# A minibinder at the acidic loop of a DUF2442 protein

The most distinctive residue of the site was an aspartate, the middle one of three that alternated along a short stretch of a bacterial DUF2442 domain-containing protein. Around this acidic stretch lay exposed loop backbone, a hydrophobic patch and a phenylalanine near the amino terminus. A 94-residue minibinder faced the site with side chains from five strands and their loops.

Target sequence: MFPKVVQVVPMKDYTVYVYFEDGKIVCYDMKNMLDKEIFKPLKDISVFTDTCTVMNDTLAWDISGNRDACKCIDIDPDTLYELPYCKEKIA

Starting binder: SKLEEFVRRVESSGASVEVFEDDELVKVIMRKGNRLVKLRISKEGGHVAMYVYDIETKELPDMKSINLPGNIVKGDVSEEDLEDLISLVVEALQ

Here is the predicted structure of the unmutated complex.
């Protein structure tokens, strides 16, 4: 199984709604993970919301601004897909 | 193939290895002791995402993005780059 993310919607409370190609929606809460060194840039809420995108077929943050797949922060889509279904809060 | 050699070398270090493949990606899952390393390897270009988990505690893994001049699945990666990737994974599994 290779879950594929097609849309992400970041929220100001450090959660992200993640939409998979097969229709699954999960709500990922990152509040407890921002202290890891790799995720420290996301502590800035404007970075968290403004650079959040889909890259490498998963939830990612385009920190470089160049859509460089090798310089983004991304989340293992397997970890995201294992989360329970979440009802969409946005449209 | 270079991917088969990679797998054999990591297995020789004491890890169990599982390989999964679709049209776009190869996923390699490696376990040793309390460590789990996953690679997502693009079949196009040289991008490798490496995720390192601690099996007991884990929410999010550490992540490393690797850009190789060759592709391990296609087999045009240099021996030096293959050795470097093997070493990186074996170290992460400690």
């Amino acid at each position: 199984m290779f879950p594929k993310v097609v849309q992400v919607v970041p929220m100001k409370d450090y959660t992200v709604y993640v939409y998979f190609e097969d229709g699954k929606i999960v709500c990922y809460d990152m509040k407890n993970m921002l202290d890891k060194e790799i995720f420290k840039p996301l502590k800035d809420i404007s970075v968290f919301t403004d650079t959040c995108t889909v890259m490498n077929d998963t939830l990612a943050w385009d920190i470089s601004g160049n859509r460089d797949a090798c310089k983004c922060i991304d989340i293992d889509p397997d970890t995201l897909y294992e989360l329970p279904y979440c009802k969409e809060k946005i449209a | 193939s270079k991917l088969e050699e990679f797998v054999r070398r990591v297995e020789s270090s004491g890890a169990s290895v599982e390989v999964f493949e679709d049209d776009e990606l190869v996923k390699v899952i490696m376990r040793k002791g309390n460590r789990l390393v996953k690679l997502r390897i693009s079949k196009e270009g040289g991008h490798v995402a490496m995720y390192v988990y601690d099996i007991e505690t884990k929410e999010l893994p550490d992540m490393k993005s690797i850009n190789l001049p060759g592709n391990i699945v296609k087999g045009d990666v240099s021996e030096e780059d293959l050795e470097d990737l093997i070493s990186l994974v074996v170290e992460a599994l400690q």

The structures and binding outcomes described here were all predictions, with no measurements behind them. Each step compared one binder mutation with the parent, the best design up to that point, and a mutation was carried forward only where stated.

## The hydrophobic patch and the rim

The first step, p.Met63Asn, changed a methionine on the binder's fifth strand that rested against target Asp74. The mutation was best thought of as neutral for predicted binding. Asn63 only grazed target Ile38 and Ile75, while binder His47 gained a contact with target Asn56. The methionine's packing was apparently dispensable in this parent.

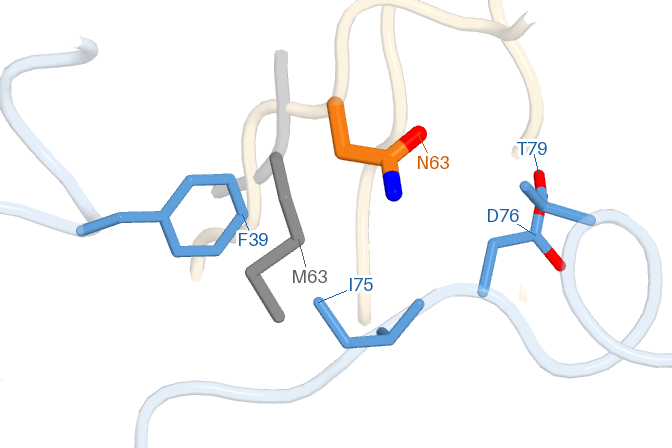
The p.Met63Asn site, with the old binder laid onto the new pose, the old side chain in gray, the new in orange, and target Phe39, Ile75, Asp76 and Thr79 in blue. Throughout, dashed lines are the polar contacts of just the one model drawn; the discussion ignores those that don't recur across predictions.

In p.Leu60Arg, a loop leucine that lay against target Tyr28 and Met33 became a long, charged residue. Against the parent, the prediction read as equivalent. Arg60 met target Lys36 through packing and a backbone hydrogen bond, binder Pro61 reached target Met33, and binder His47 touched target Asn56. The new contacts may have offset those lost.

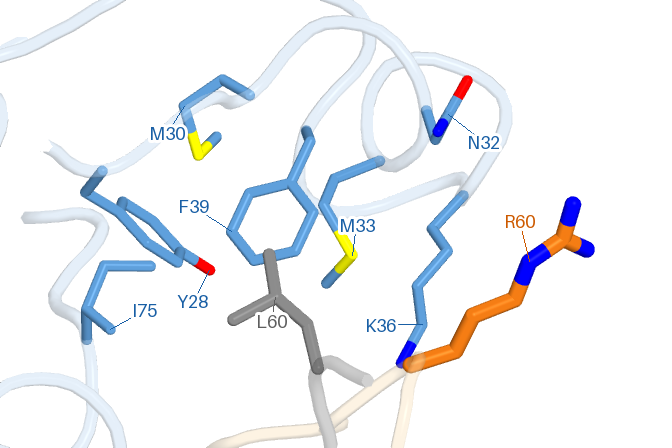
The p.Leu60Arg site among target Tyr28, Met33, Lys36 and Phe39.

The mutation p.Glu24Leu removed a loop glutamate that formed a salt bridge with target Lys4 but also sat near the like charge of target Asp57. The binder was predicted to be neither tighter nor looser than its parent. Leu24 made no lasting contact with the target. Giving up an attraction and a repulsion together plausibly left the balance unchanged.

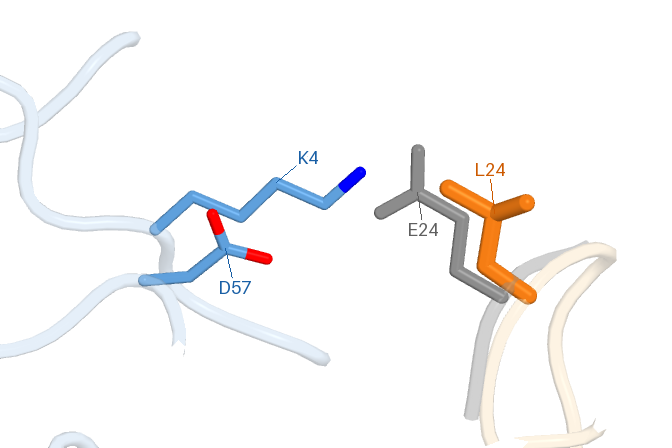
The p.Glu24Leu site with target Lys4 and Asp57.

## The aspartates and the amino terminus

On the third strand, p.Lys38Tyr replaced a lysine that formed salt bridges with target Asp76 and Asp78. This amounted to a large downgrade in predicted binding. The variant could not be placed on the target with confidence, so its contacts were unknown. A bulky, neutral ring was probably a poor substitute for a flexible cation between two carboxylates.

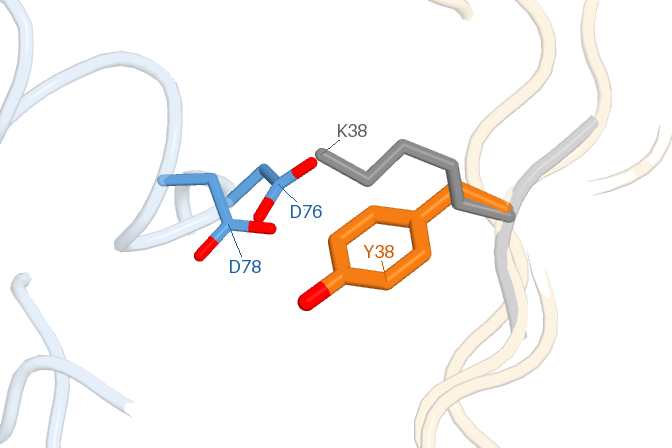
The p.Lys38Tyr variant laid onto the earlier design's pose, beside target Asp76 and Asp78.

The next step, p.Phe20Glu, altered a first-strand ring that leaned on target Phe2. The computed comparison put variant and parent about level. Glu20 still lay against that phenylalanine. Binder Lys27 lost its hydrogen bond to the backbone of target Met1, while binder Glu59 paired with target Lys36 and binder His47 touched target Asn56. An aromatic ring seemed unnecessary here, perhaps because glutamate's methylene groups offered enough surface.

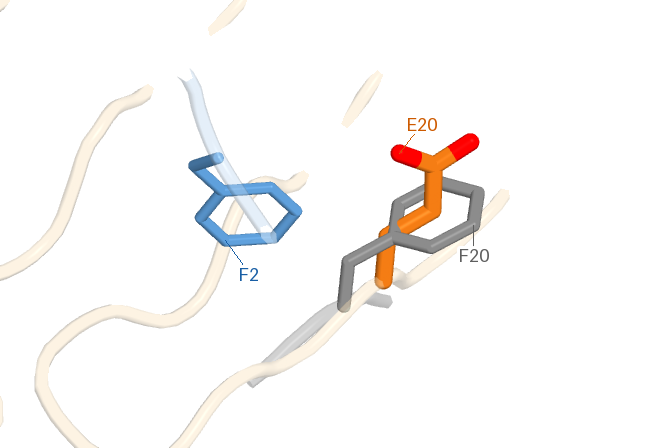
The p.Phe20Glu site beside target Phe2.

With p.Phe20Pro, the same neighbor of target Phe2 became a proline. The binder was expected to be looser than the parent, and no reliable pose emerged. Since glutamate had been tolerated, loss of the ring was an unlikely cause. Proline lacks an amide hydrogen and restricts the backbone, and it may have distorted the strand.

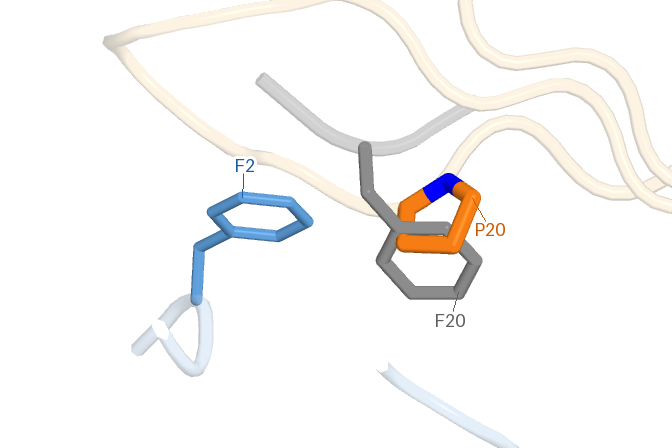
The p.Phe20Pro site beside target Phe2.

Further along that strand, p.Asp22Glu added one methylene to an aspartate that also touched target Phe2. In the prediction it counted as a severe downgrade to binding. No dependable complex was obtained, and the parent's contacts did not explain the size of the effect. With the charge unchanged, a tight limit on side-chain length was one possibility.

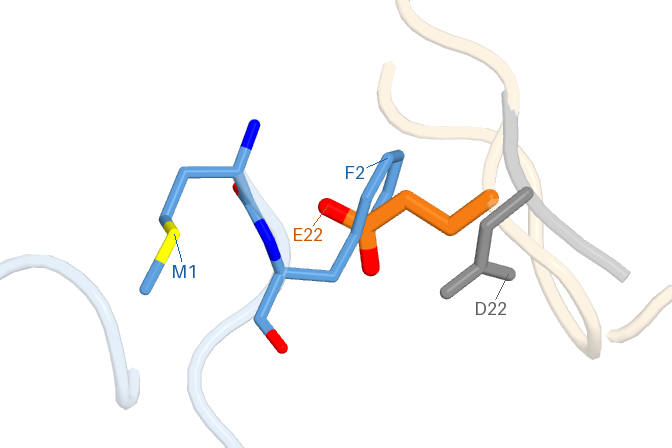
The p.Asp22Glu variant laid onto the earlier design's pose, near target Met1 and Phe2.

The mutation p.Lys27Glu reversed a charge on the second strand. The lysine had lain against target Phe2, formed a salt bridge with target Asp78 and hydrogen-bonded to the backbone of target Met1. Set against the parent, predicted binding came out worse. The variant's placement was uncertain, but a carboxylate here would presumably have been repelled by the aspartate that had attracted the lysine.

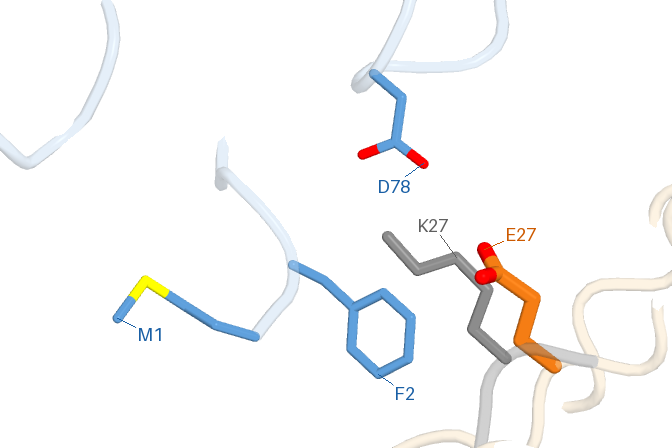
The p.Lys27Glu site with target Met1, Phe2 and Asp78.

## The two flanks of the acidic stretch

In p.Glu59Thr, the residue exchanged was a loop glutamate with no persistent target contact. Modelled binding was neither tighter nor looser than the parent's. Thr59 brushed target Lys36, and binder Leu60 lost contact with target Tyr28. Little seemed to depend on this peripheral side chain.

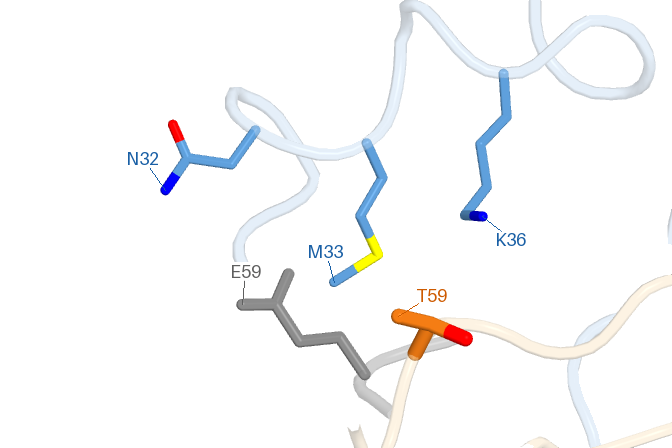
The p.Glu59Thr site near target Asn32, Met33 and Lys36.

On the fourth strand, p.His47Asp replaced a histidine that sat against target Ala69 and Cys70 and hydrogen-bonded to the alanine's backbone. The change was best regarded as a downgrade to predicted binding, and it yielded no trustworthy pose. Aspartate probably could not reproduce the ring's packing or hydrogen bonding, and it brought negative charge toward an acidic surface.

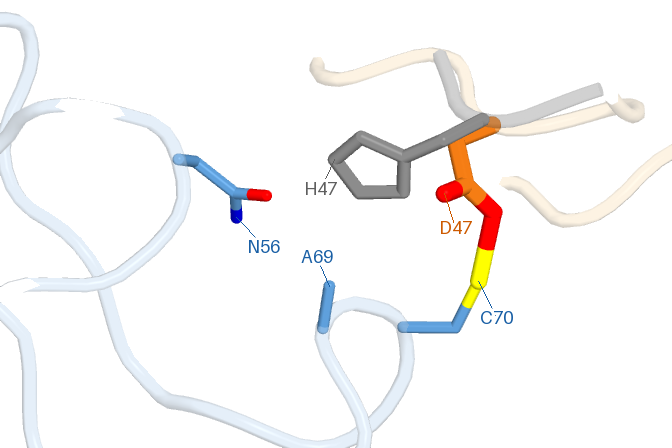
The p.His47Asp site with target Asn56, Ala69 and Cys70.

The step p.Leu60Phe enlarged the loop leucine that touched target Tyr28 and Met33. The computed verdict against the parent was a tie. Phe60 lay against target Met33 and Lys36, with a backbone hydrogen bond to the latter. Leucine, arginine and phenylalanine had now fared alike, suggesting an adaptable position with no strong chemical preference.

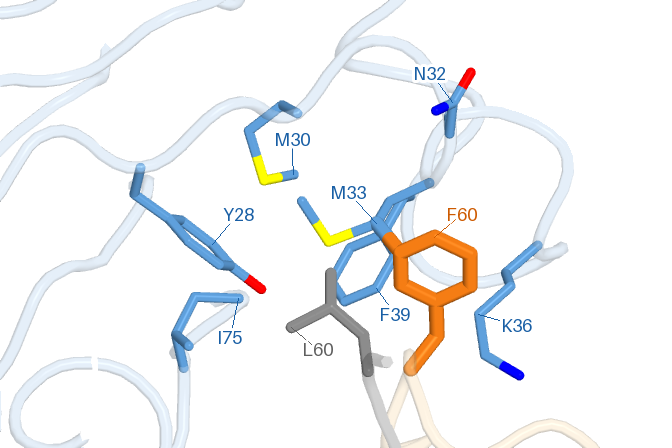
The p.Leu60Phe site among target Tyr28, Met33, Lys36 and Phe39.

On the fifth strand, p.Ser65Pro removed a serine that hydrogen-bonded to the backbone of target Ala69 and touched target Cys70. The binder was predicted to be tighter, and this variant became the parent. Pro65 made only glancing contact with target Cys70 and Cys72, but binder His47 now both packed against and hydrogen-bonded to target Asn56. The benefit may have been indirect, with a stiffer backbone settling the neighboring strand against the target.

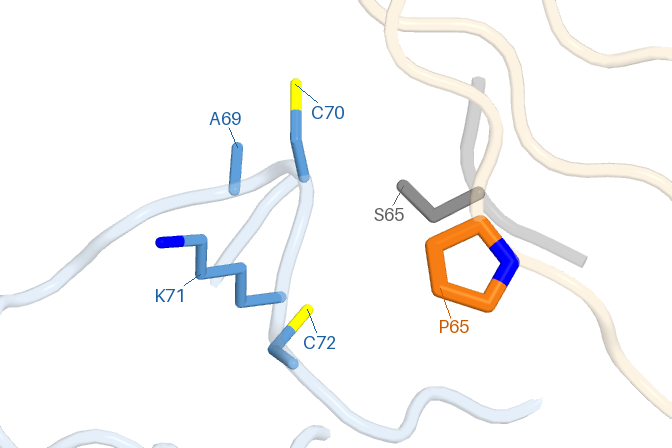
The p.Ser65Pro site with target Ala69, Cys70, Lys71 and Cys72.

In that background, p.His47Glu replaced a histidine that touched target Asn56, Ala69 and Cys70 and hydrogen-bonded to the first two. It represented a steep downgrade in predicted binding. Glu47 retained only packing against target Ala69, although binder Met63 gained a contact with target Ile73. Both acidic replacements had fared poorly, consistent with a need for the histidine's hydrogen bonds, a penalty on negative charge, or both.

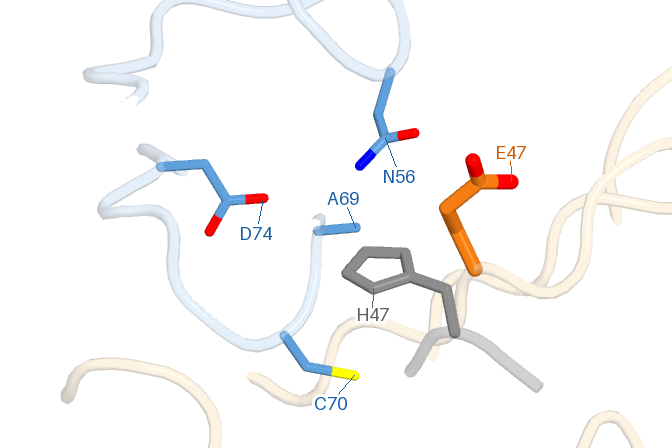
The p.His47Glu site with target Asn56, Ala69, Cys70 and Asp74.

## Along the row of aspartates

The mutation p.Lys38Tyr was then made in the Pro65 parent, where the lysine still bridged target Asp76 and Asp78. Compared with that parent, computed binding was far worse. Again no credible pose was found, so the apparent need for the lysine held in both backgrounds.

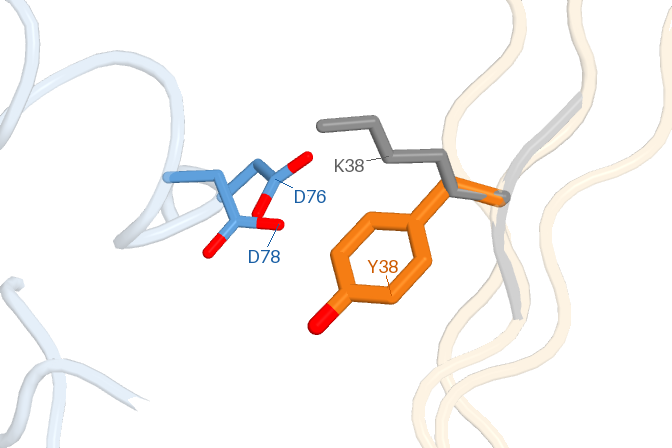
The p.Lys38Tyr variant superimposed on the earlier design's pose, with target Asp76 and Asp78.

With p.Lys38Ser, the same partner of target Asp76 and Asp78 became small and polar. The modelled binder was looser than its parent. Ser38 scarcely reached target Asp76. Binder Lys27 picked up a salt bridge to that aspartate but lost its hydrogen bond to target Met1, and binder His47 let go of target Asn56. Because small and large neutral residues both did worse, lost charge was the likely common cause, with tyrosine's bulk perhaps adding to the cost.

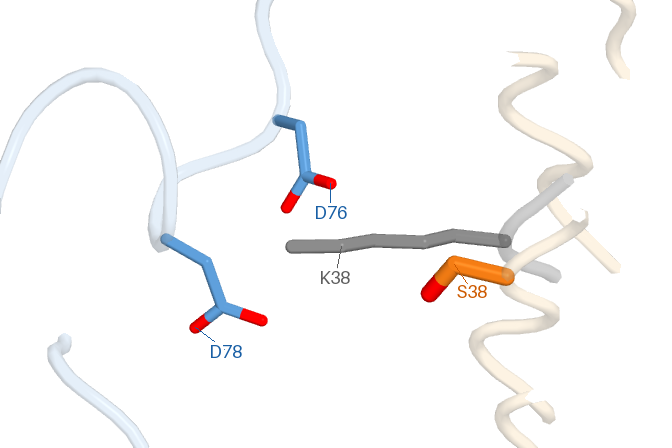
The p.Lys38Ser site with target Asp76 and Asp78.

The step p.Met63Ile put a branched side chain in place of the methionine resting on target Asp74. It was best read as a downgrade to predicted binding. Ile63 packed instead against target Ile38, Phe39 and Ile75, a seemingly suitable hydrophobic match that did not explain the result. Asparagine had given up the same aspartate contact without penalty in the earlier parent, so branching next to the backbone may have been the difficulty.

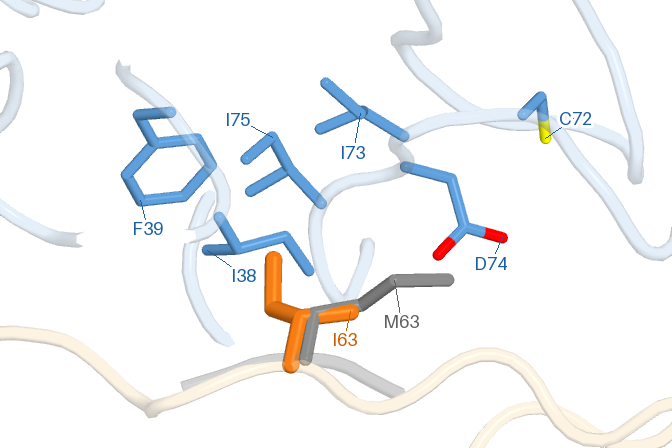
The p.Met63Ile site among target Ile38, Phe39, Asp74 and Ile75.

On the fourth strand, p.Ala49Lys lengthened an alanine that only just reached target Asp74. Against the parent, predicted binding came out better, and the mutation was carried forward alongside Pro65. Lys49 formed a salt bridge with that aspartate, packed against it, and hydrogen-bonded to the backbone of target Ala69 and Cys72. Binder Met63 gained contacts with target Ile38 and Ile73, while binder His47 lost its packing against target Asn56 and its hydrogen bond to target Ala69. An ammonium group serving both a carboxylate and backbone carbonyls probably outweighed those losses.

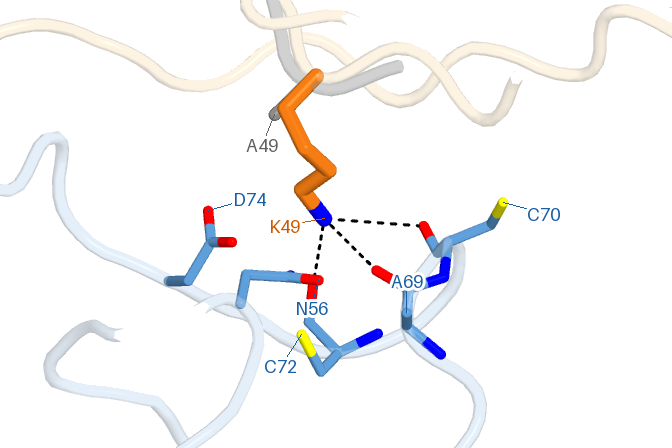
The p.Ala49Lys site with target Ala69, Cys70, Cys72 and Asp74.

## The margins of the site

The mutation p.Ser42Phe placed a ring on the third strand, where serine had made no consistent target contact. The resulting binder was expected to be tighter, and it became the parent. Phe42 lay against target Asn56, while binder Lys27 lost its hydrogen bond to the backbone of target Met1. The larger side chain plausibly covered surface that serine could not reach.

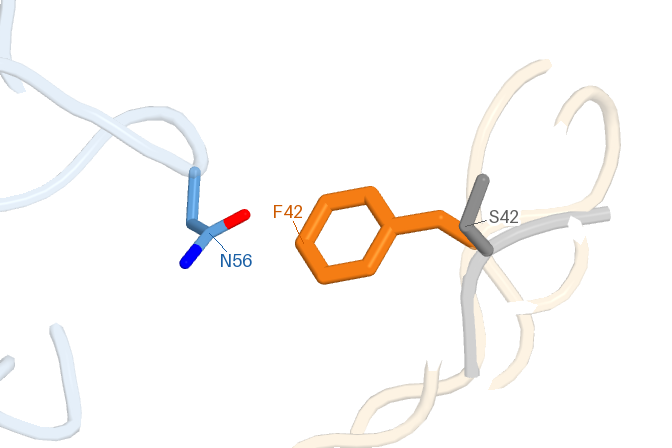
The p.Ser42Phe site beside target Asn56.

In p.Pro61Leu, a fifth-strand proline that touched target Thr79 gave way to leucine. This counted as an upgrade to predicted binding, and it was retained. Leu61 merely skimmed target Lys36, binder Lys49 gained packing against target Cys70, and binder Leu60 lost contact with target Tyr28. These contacts offered no clear explanation, though releasing proline's constraint may have let the strand sit more favorably.

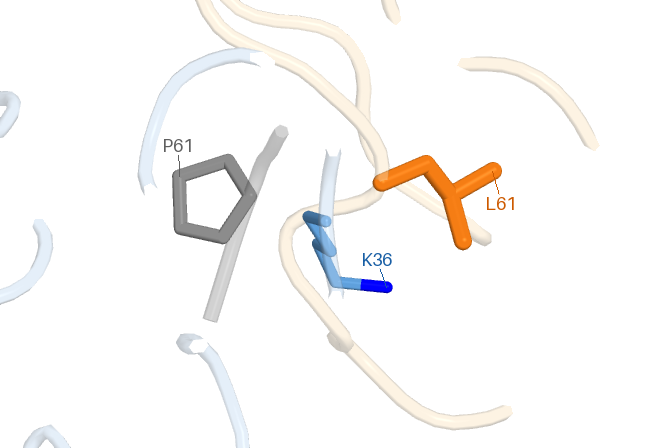
The p.Pro61Leu site near target Lys36, with the old binder laid onto the new pose.

## The interface as a whole

The best design of the series carried p.Ser42Phe/p.Ala49Lys/p.Pro61Leu/p.Ser65Pro. Its predicted binding was far better than that of the starting binder, and its interface was modelled with confidence.

Final binder: SKLEEFVRRVESSGASVEVFEDDELVKVIMRKGNRLVKLRIFKEGGHVKMYVYDIETKELLDMKPINLPGNIVKGDVSEEDLEDLISLVVEALQ

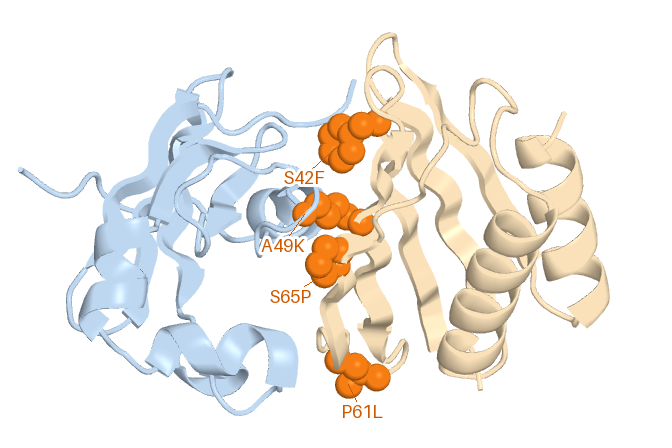
The whole final complex, with the target in pale blue, the binder in pale orange, and side chains that differ from the start as orange spheres.

Above all, the predictions favored positive charge opposite the target's aspartates: binder Lys49 at target Asp74, binder Lys38 between target Asp76 and Asp78, and binder Lys27 at target Asp78. Binder Tyr51 and Tyr53 added hydrogen bonds along that stretch, and binder Arg40 bonded to the backbone of target Asn56, although none of these three was varied. Beside the charged core, the favored binder had His47 as a hydrogen-bonding ring and Phe42 as a broad packing surface, both meeting target Asn56.

Backbone preferences depended on location, with proline favored at binder position 65 but disfavored at 20 and outdone by leucine at 61. Binder positions 24, 59 and 60 tolerated the replacements tried. The predictions argued against acidic residues at binder positions 27 and 47, neutral ones at 38, and two outwardly conservative exchanges: glutamate for Asp22 and isoleucine for Met63.